Biochemist: The target is thymidylate kinase from the Terrabacteria group.

Target sequence: MTVLITFEGAEGSGKSTQVALLSAWLTRQCIAHVVTREPGGTPLGEQLRTLLLDSHVSVTATAEAYLMTGARAQHVADVIQPALKRGDIVVSDRYVDSTLAYQGAGRGLDVDALRALQQLAVQGIWPDLTILLDVPAAIGLQRRGRNGGVNRIDREVAQFHERVAAWFRAAASDDPVRWRIIEATQPIDVVHTLVVEYVHEALAVSSESSFERFAR

Starting minibinder: MSKKEQRKYLKEILLDLFDAFQNSNIFSPSQKKKIKKAQDVVEENADDSSEPEDFIKELKKFIEKEFEDEDDYELFALILDYAAEEIDRF

Co-folded model of the target and the binder:
Amino acid sequence: MTVLITFEGAEGSGKSTQVALLSAWLTRQCIAHVVTREPGGTPLGEQLRTLLLDSHVSVTATAEAYLMTGARAQHVADVIQPALKRGDIVVSDRYVDSTLAYQGAGRGLDVDALRALQQLAVQGIWPDLTILLDVPAAIGLQRRGRNGGVNRIDREVAQFHERVAAWFRAAASDDPVRWRIIEATQPIDVVHTLVVEYVHEALAVSSESSFERFAR
Amino acid sequence: MSKKEQRKYLKEILLDLFDAFQNSNIFSPSQKKKIKKAQDVVEENADDSSEPEDFIKELKKFIEKEFEDEDDYELFALILDYAAEEIDRF
Repeated sequence: MTVLITFEGAEGSGKSTQVALLSAWLTRQCIAHVVTREPGGTPLGEQLRTLLLDSHVSVTATAEAYLMTGARAQHVADVIQPALKRGDIVVSDRYVDSTLAYQGAGRGLDVDALRALQQLAVQGIWPDLTILLDVPAAIGLQRRGRNGGVNRIDREVAQFHERVAAWFRAAASDDPVRWRIIEATQPIDVVHTLVVEYVHEALAVSSESSFERFAR
Repeated sequence: MSKKEQRKYLKEILLDLFDAFQNSNIFSPSQKKKIKKAQDVVEENADDSSEPEDFIKELKKFIEKEFEDEDDYELFALILDYAAEEIDRF
């Protein structure tokens, strides 16, 4: 199996842009890969995405966590695991850490319990590299919003996004082997250059591990 | 590589990338519609005898006009630059 690369960060941090630029770079390098996102990537996941992100249905934090995790379990079974097994690199816009950040730190669920739930759902398929695109929440909302309304954001929404950002930063600091933090307020091409550097390093480590198995 | 061969190769690179983007789920339906329009422009101009650099410039003008989101424009402009750099390797 090859490398699973995940992108994490607030809305408006530029994840999809950087995933697309990374895909273009991998294509230039003639490296087989799959790009995908969560929730999504399967017919079930796309319907759950619509329900969770585009509807006005009230959802408890616990229900939200189960629905996100269910979408992820299907995505792993149908898309991620098969791609990794055939030798493709997988690049996912969000993965397990989004649930820990948003439903855990953000919505107040027990992060350790959520992590155990993710371990079951993904059947041991963890990211080899996680890139955190770090931006202040206000900047992320501005890049995503049609109009400013920034002065209308209540304190609870702001505090939620601060808890999420803090969780991502702490997770990245606690495991710098897997995580890389990029300040995503930099120009898009500067951020992309750093992404490529980190991905290139991760691919080199994967090649060395395969070679070492044969070198005995 | 001749300029005619470079422009043909540029078309192949761009069509492969846009096809991959259409088959991914990282873009919204609205974004995929814009990608499809860019794809059509690349296909329709395949027989143009213009230089590769001029073709890139024409594509940039098209995406500047069609892409309302500055981030979408910047993304596609960078993709066009990548394709142009790949041609310079040959």

All structures and binding changes discussed here are computational predictions, not observations.

The first step is N25Y on the binder. What happens?

Structural biologist: The starting design has no reliable pose, so the partners of its loop residue Asn25 are unknown. Predicted binding is essentially unchanged. The pose remains uncertain, and the start stays the parent, the design we build on.

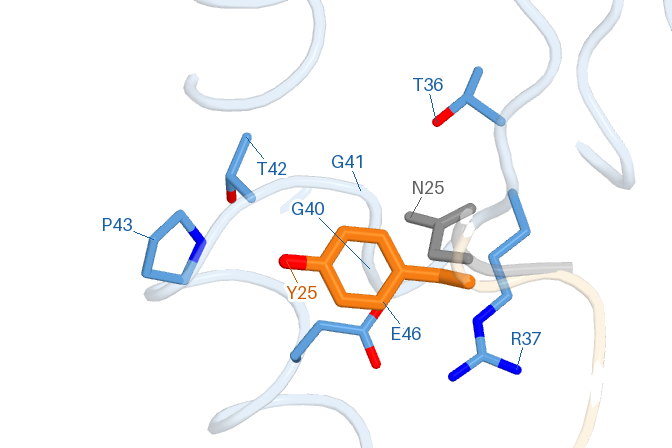
N25Y, with the old side chain gray, the new one orange and target residues, including Thr36, Arg37 and Glu46, blue. These views use one predicted model apiece and draw its polar contacts as dashes; the text counts only contacts that most of the models share.

Biochemist: What about L78W, in the binder's fourth helix?

Structural biologist: Leu78 has no assignable contacts either. The mutation is disfavored by the calculation and dropped. Without a trustworthy pose, I cannot say why.

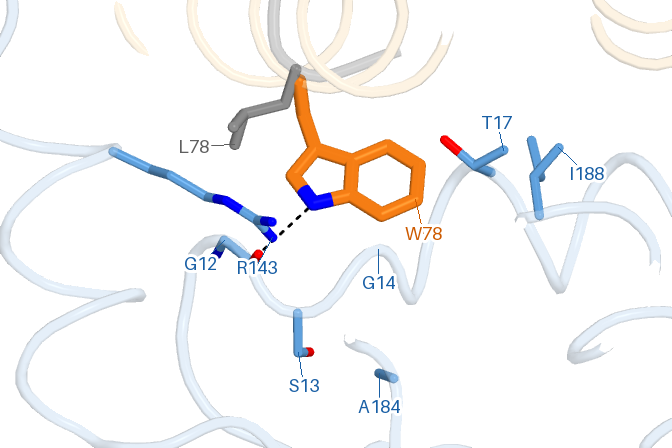
L78W near target Thr17, Arg143 and Ile188, with the old binder overlaid on the new pose.

Biochemist: And L75R/L78H, in the same helix?

Structural biologist: Neither leucine has known partners. The pair is predicted to bind worse, so the parent stays. The placement is still unresolved and offers no explanation.

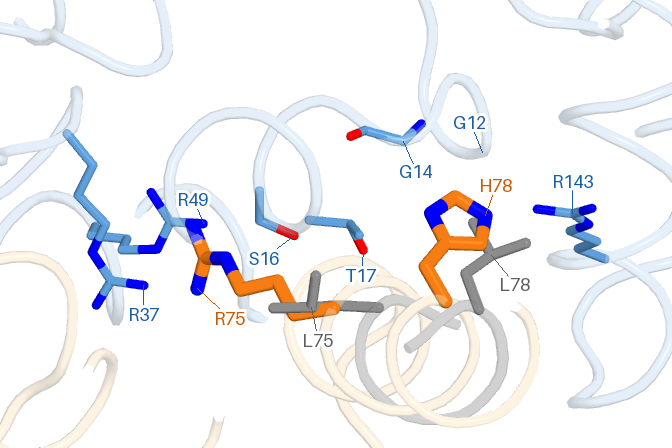
L75R/L78H near target Ser16, Thr17 and Arg37, with the old binder overlaid on the new pose.

Biochemist: What does A83L do?

Structural biologist: Ala83, also in helix 4, has no defined contacts. The predicted effect is strongly positive, and this becomes the parent. The binder now adopts a credible pose, although Leu83 only grazes target Ala24. That hardly explains the gain; perhaps the larger hydrophobic side chain helps seat the helix.

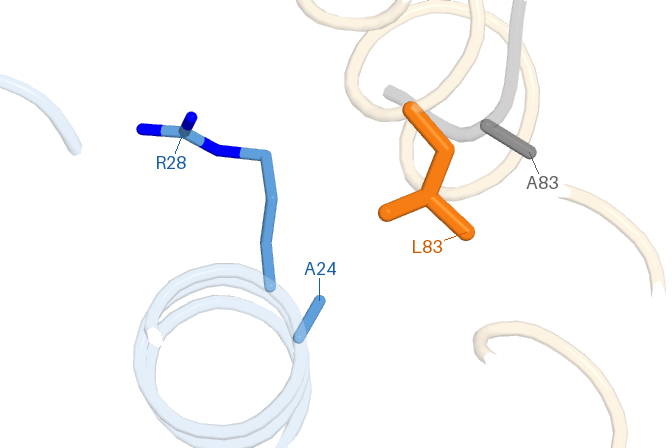
A83L beside target Ala24 and Arg28.

Biochemist: How does I79L fare, one turn away?

Structural biologist: Binder Ile79 lightly brushes target Ala20, Leu21 and Ala24. The mutation underperforms badly in silico and is discarded. The pose becomes uncertain, suggesting that side-chain branching matters in this parent, since size is unchanged.

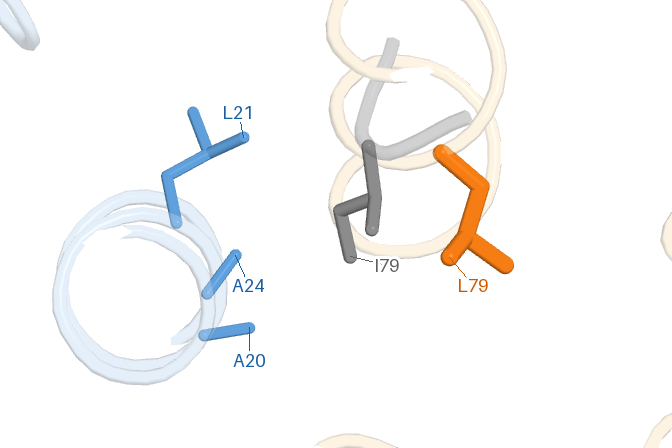
I79L overlaid on the parent's pose, near target Ala20, Leu21 and Ala24.

Biochemist: What about N25Q/I79W?

Structural biologist: In this parent, binder Asn25 hydrogen-bonds with target Thr36, Arg37 and Glu46 and rests against Arg37 and Gly41, while Ile79 makes those same light contacts. The pair is predicted to bind far worse, and no dependable pose survives. Glutamine may overreach its partners or tryptophan may crowd the target helix, but the effects cannot be separated.

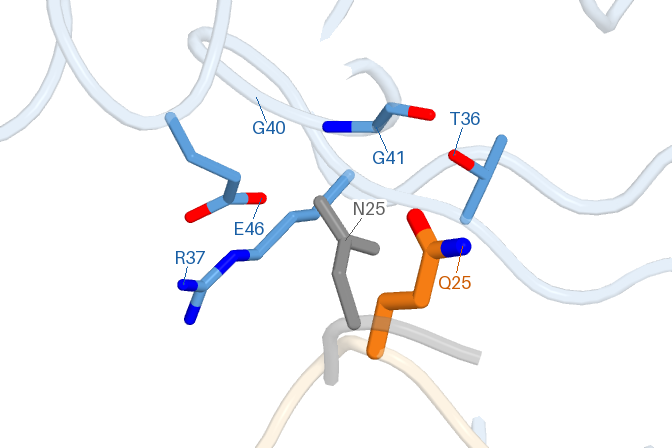
N25Q near target Thr36, Arg37, Gly41 and Glu46.

Biochemist: And two loop mutations together, N25R/I26V?

Structural biologist: Binder Asn25 holds that polar network, and Ile26 lies against target Val35 and Thr36, on a strand. The calculation strongly disfavors this step, and the binder loses its defined placement. Arginine might fit poorly beside target Arg37, and valine offers less surface; either could contribute.

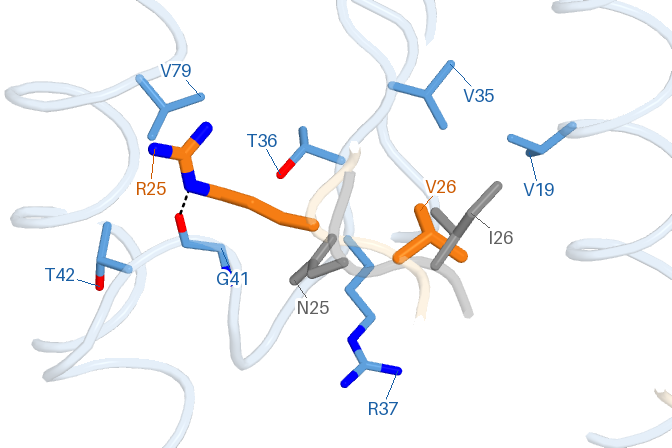
N25R/I26V near target Val19, Val35, Thr36 and Arg37.

Biochemist: What does N25D do alone?

Structural biologist: It replaces the amide in that same network with a similarly sized carboxylate. This is predicted to destabilize the complex greatly, leaving no clear pose. Aspartate's side chain cannot donate hydrogen bonds and may repel target Glu46, so the site probably prefers a small neutral amide. N25Y made little difference, but its parent had no settled interface to lose.

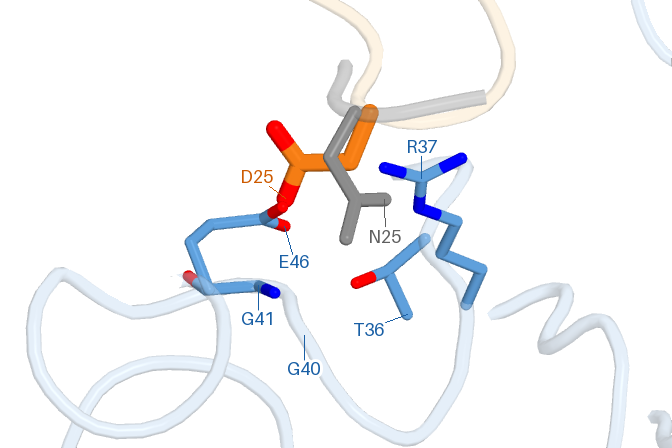
N25D near target Thr36, Arg37 and Glu46.

Biochemist: How about L78F/E86M, in helix 4?

Structural biologist: Binder Leu78 touches target Ile188, and binder Glu86 forms a salt bridge with target Arg28. The predicted effect is strongly negative, so the A83L design remains the parent. The variant cannot be placed reliably. Methionine cannot keep the charge pair and phenylalanine may be too bulky, though neither is tested alone.

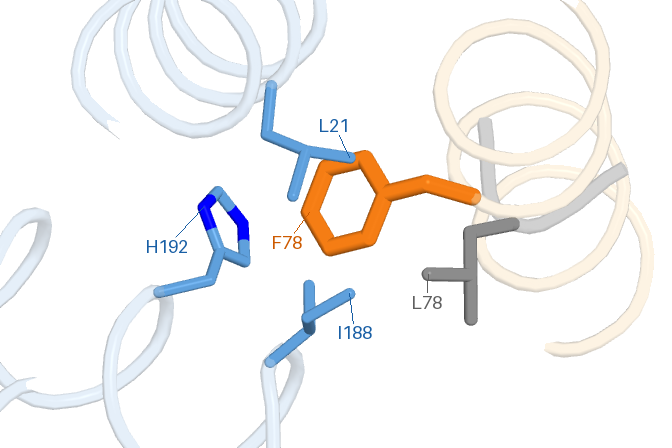
L78F overlaid on the parent's pose, near target Leu21, Ile188 and His192.

Biochemist: What comes of A20N/I26F?

Structural biologist: The binder's Ala20, in helix 1, skims target Ser23, His33 and Val35, while its Ile26 meets target Val35 and Thr36. The pair is predicted to bind better and becomes the parent. Asn20 hydrogen-bonds to the backbone of target His33. Phe26 keeps isoleucine's partners and adds target Ser16, Val19 and Asp93, plausibly filling space between helix and strands. Elsewhere, binder Phe21 gains contact with target Ser23, while binder Asn25 loses its packing against target Arg37 and its bond to that residue's backbone. Either mutation could supply the gain.

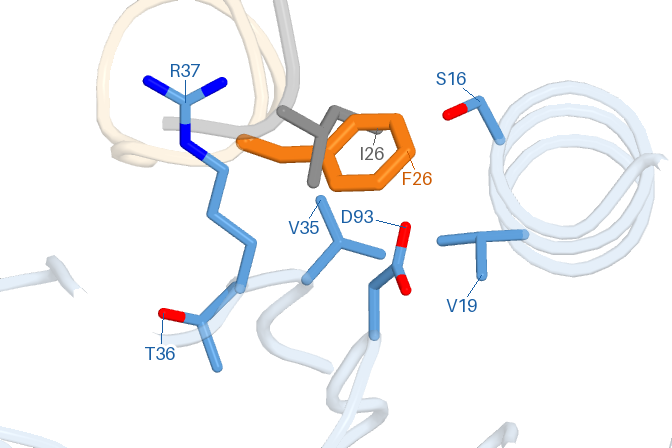
I26F among target Ser16, Val19, Val35, Thr36 and Asp93.

Biochemist: And F26T on that parent?

Structural biologist: Binder Phe26 spans the patch from target Val19 to Asp93. Threonine is heavily disfavored by the calculation, so phenylalanine stays. Thr26 only grazes target Ser16, Val35, Thr36 and Arg37. Binder Leu78 gains target Leu21, and binder Arg89 approaches the like-charged target Arg28. A small polar side chain probably leaves the ring's site underfilled.

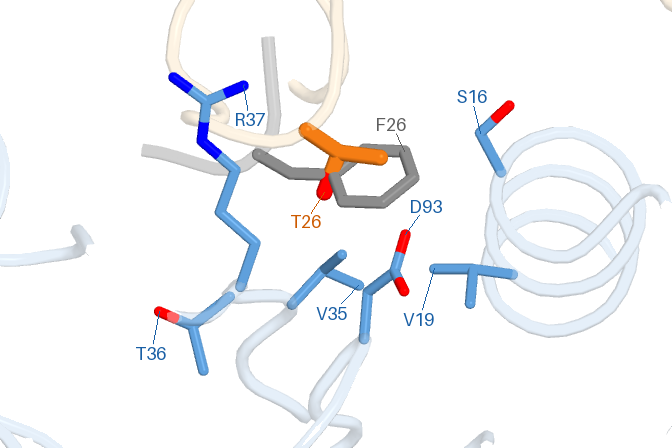
F26T among target Ser16, Val19, Val35 and Asp93.

Biochemist: What is the prediction for L75F/I87M?

Structural biologist: Binder Leu75 sits against target Thr17 and Ala20, whereas Ile87 has no consistent target partner. The pair underperforms in silico and is dropped. Phe75 also reaches target Ser16 and Met87 finds no steady partner, while binder Phe21 loses target Ser23. The ring may shift the binder, or methionine may alter its internal packing.

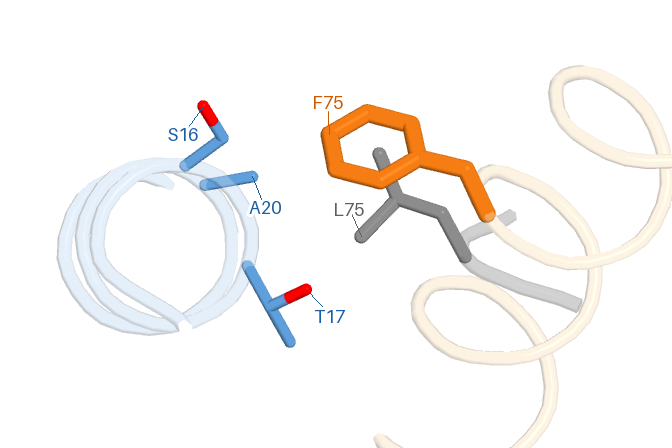
L75F beside target Ser16, Thr17 and Ala20.

Biochemist: And L75S?

Structural biologist: Again the leucine starts against target Thr17 and Ala20. The variant is predicted to bind much worse, so Leu75 stays. Ser75 touches and hydrogen-bonds to target Thr17 but no longer reaches target Ala20. Apparently that bond cannot replace leucine's nonpolar packing.

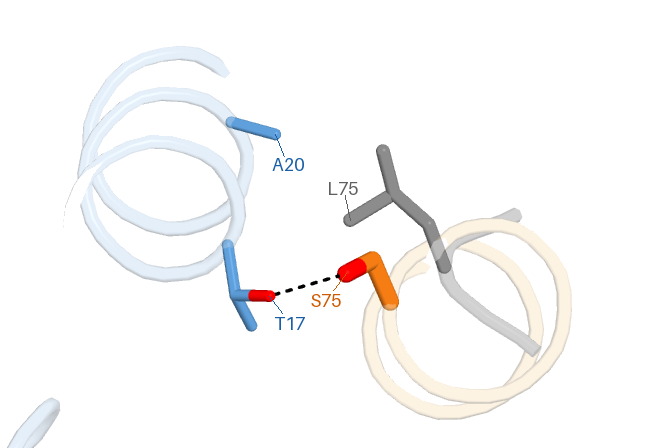
L75S beside target Thr17 and Ala20.

Biochemist: What happens with I13L/I79L?

Structural biologist: Binder Ile13, in helix 1, just reaches target Thr27 and Arg28, and Ile79 still brushes target Ala20, Leu21 and Ala24. This step is predicted to stabilize the complex and is carried forward. Leu13 settles against target Arg28, and Leu79 against target Ala20 and Leu21. Binder Leu78 gains target Leu21, and binder Tyr82 now touches and hydrogen-bonds to target Arg28, suggesting a closer fit. Since I79L alone was strongly disfavored earlier, its effect may depend on I13L or A20N/I26F, or I13L may outweigh its cost.

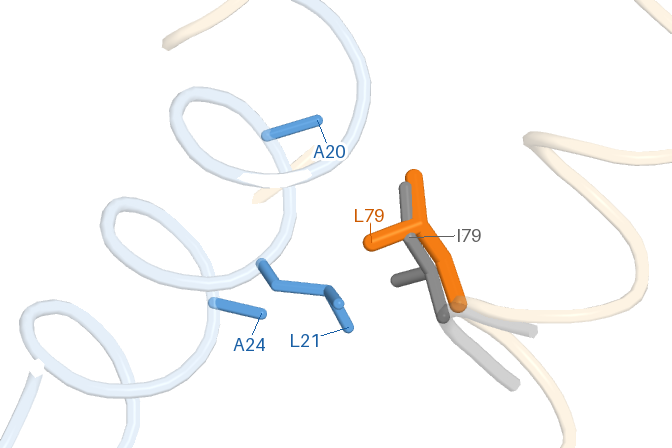
I79L beside target Ala20, Leu21 and Ala24.

Biochemist: How does F21M/E86I fare?

Structural biologist: Binder Phe21, in helix 1, covers target Ala20 and Ser23, and binder Glu86 pairs with target Arg28. The predicted effect is sharply negative, so the parent stands. No convincing pose remains. Losing the ring, the salt bridge or both could be responsible.

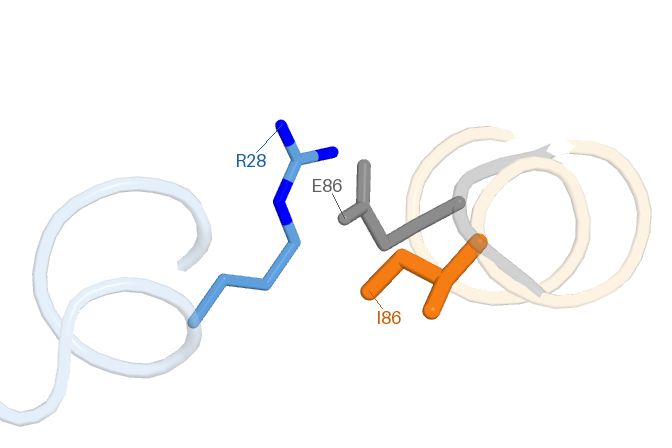
E86I overlaid on the parent's pose, beside target Arg28.

Biochemist: Which design is best overall?

Structural biologist: The one carrying I13L/A20N/I26F/I79L/A83L. It is predicted to bind far better than the start, with a confidently modelled interface.

Its sequence: MSKKEQRKYLKELLLDLFDNFQNSNFFSPSQKKKIKKAQDVVEENADDSSEPEDFIKELKKFIEKEFEDEDDYELFALLLDYLAEEIDRF

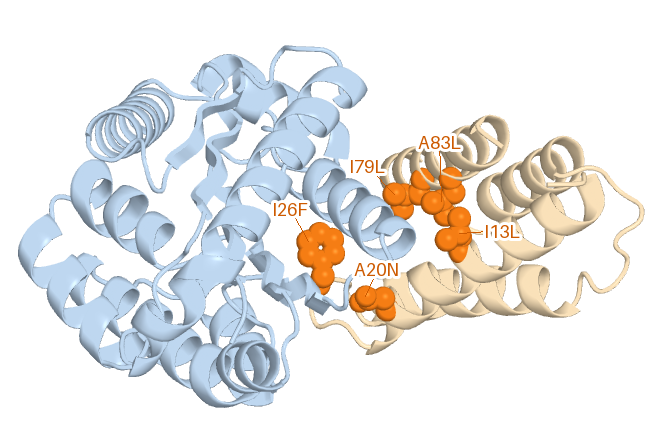
The final complex, with the target pale blue, the binder pale orange and side chains that differ from the start as orange spheres.

Biochemist: So what does this target want from a binder?

Structural biologist: The predictions favor hydrophobic coverage of the target helix running from Ser16 to Arg28. The binder supplies Leu13, Leu17 and Phe21 from helix 1, and leucines at 75, 78, 79 and 83 from helix 4. Its Tyr82 lies against target Leu21, Ala24 and Trp25 and hydrogen-bonds to target Arg28 and His192, while an acidic residue at binder position 86 complements that arginine.

Along the target's strand, they favor a large aromatic ring at binder position 26 and small neutral amides at 20 and 25. In the final model, those asparagines bond to the target backbone, Asn20 at His33 and Asn25 at Val35 and Gly41.

The clearest things to avoid are aspartate at binder position 25 and small polar residues at 26 or 75. Aromatic replacements at 75, 78 or 79 and removal of Phe21 or Glu86 are also disfavored, though mostly on evidence from paired mutations. Even exchanging isoleucine for leucine needs judging in the context of its parent.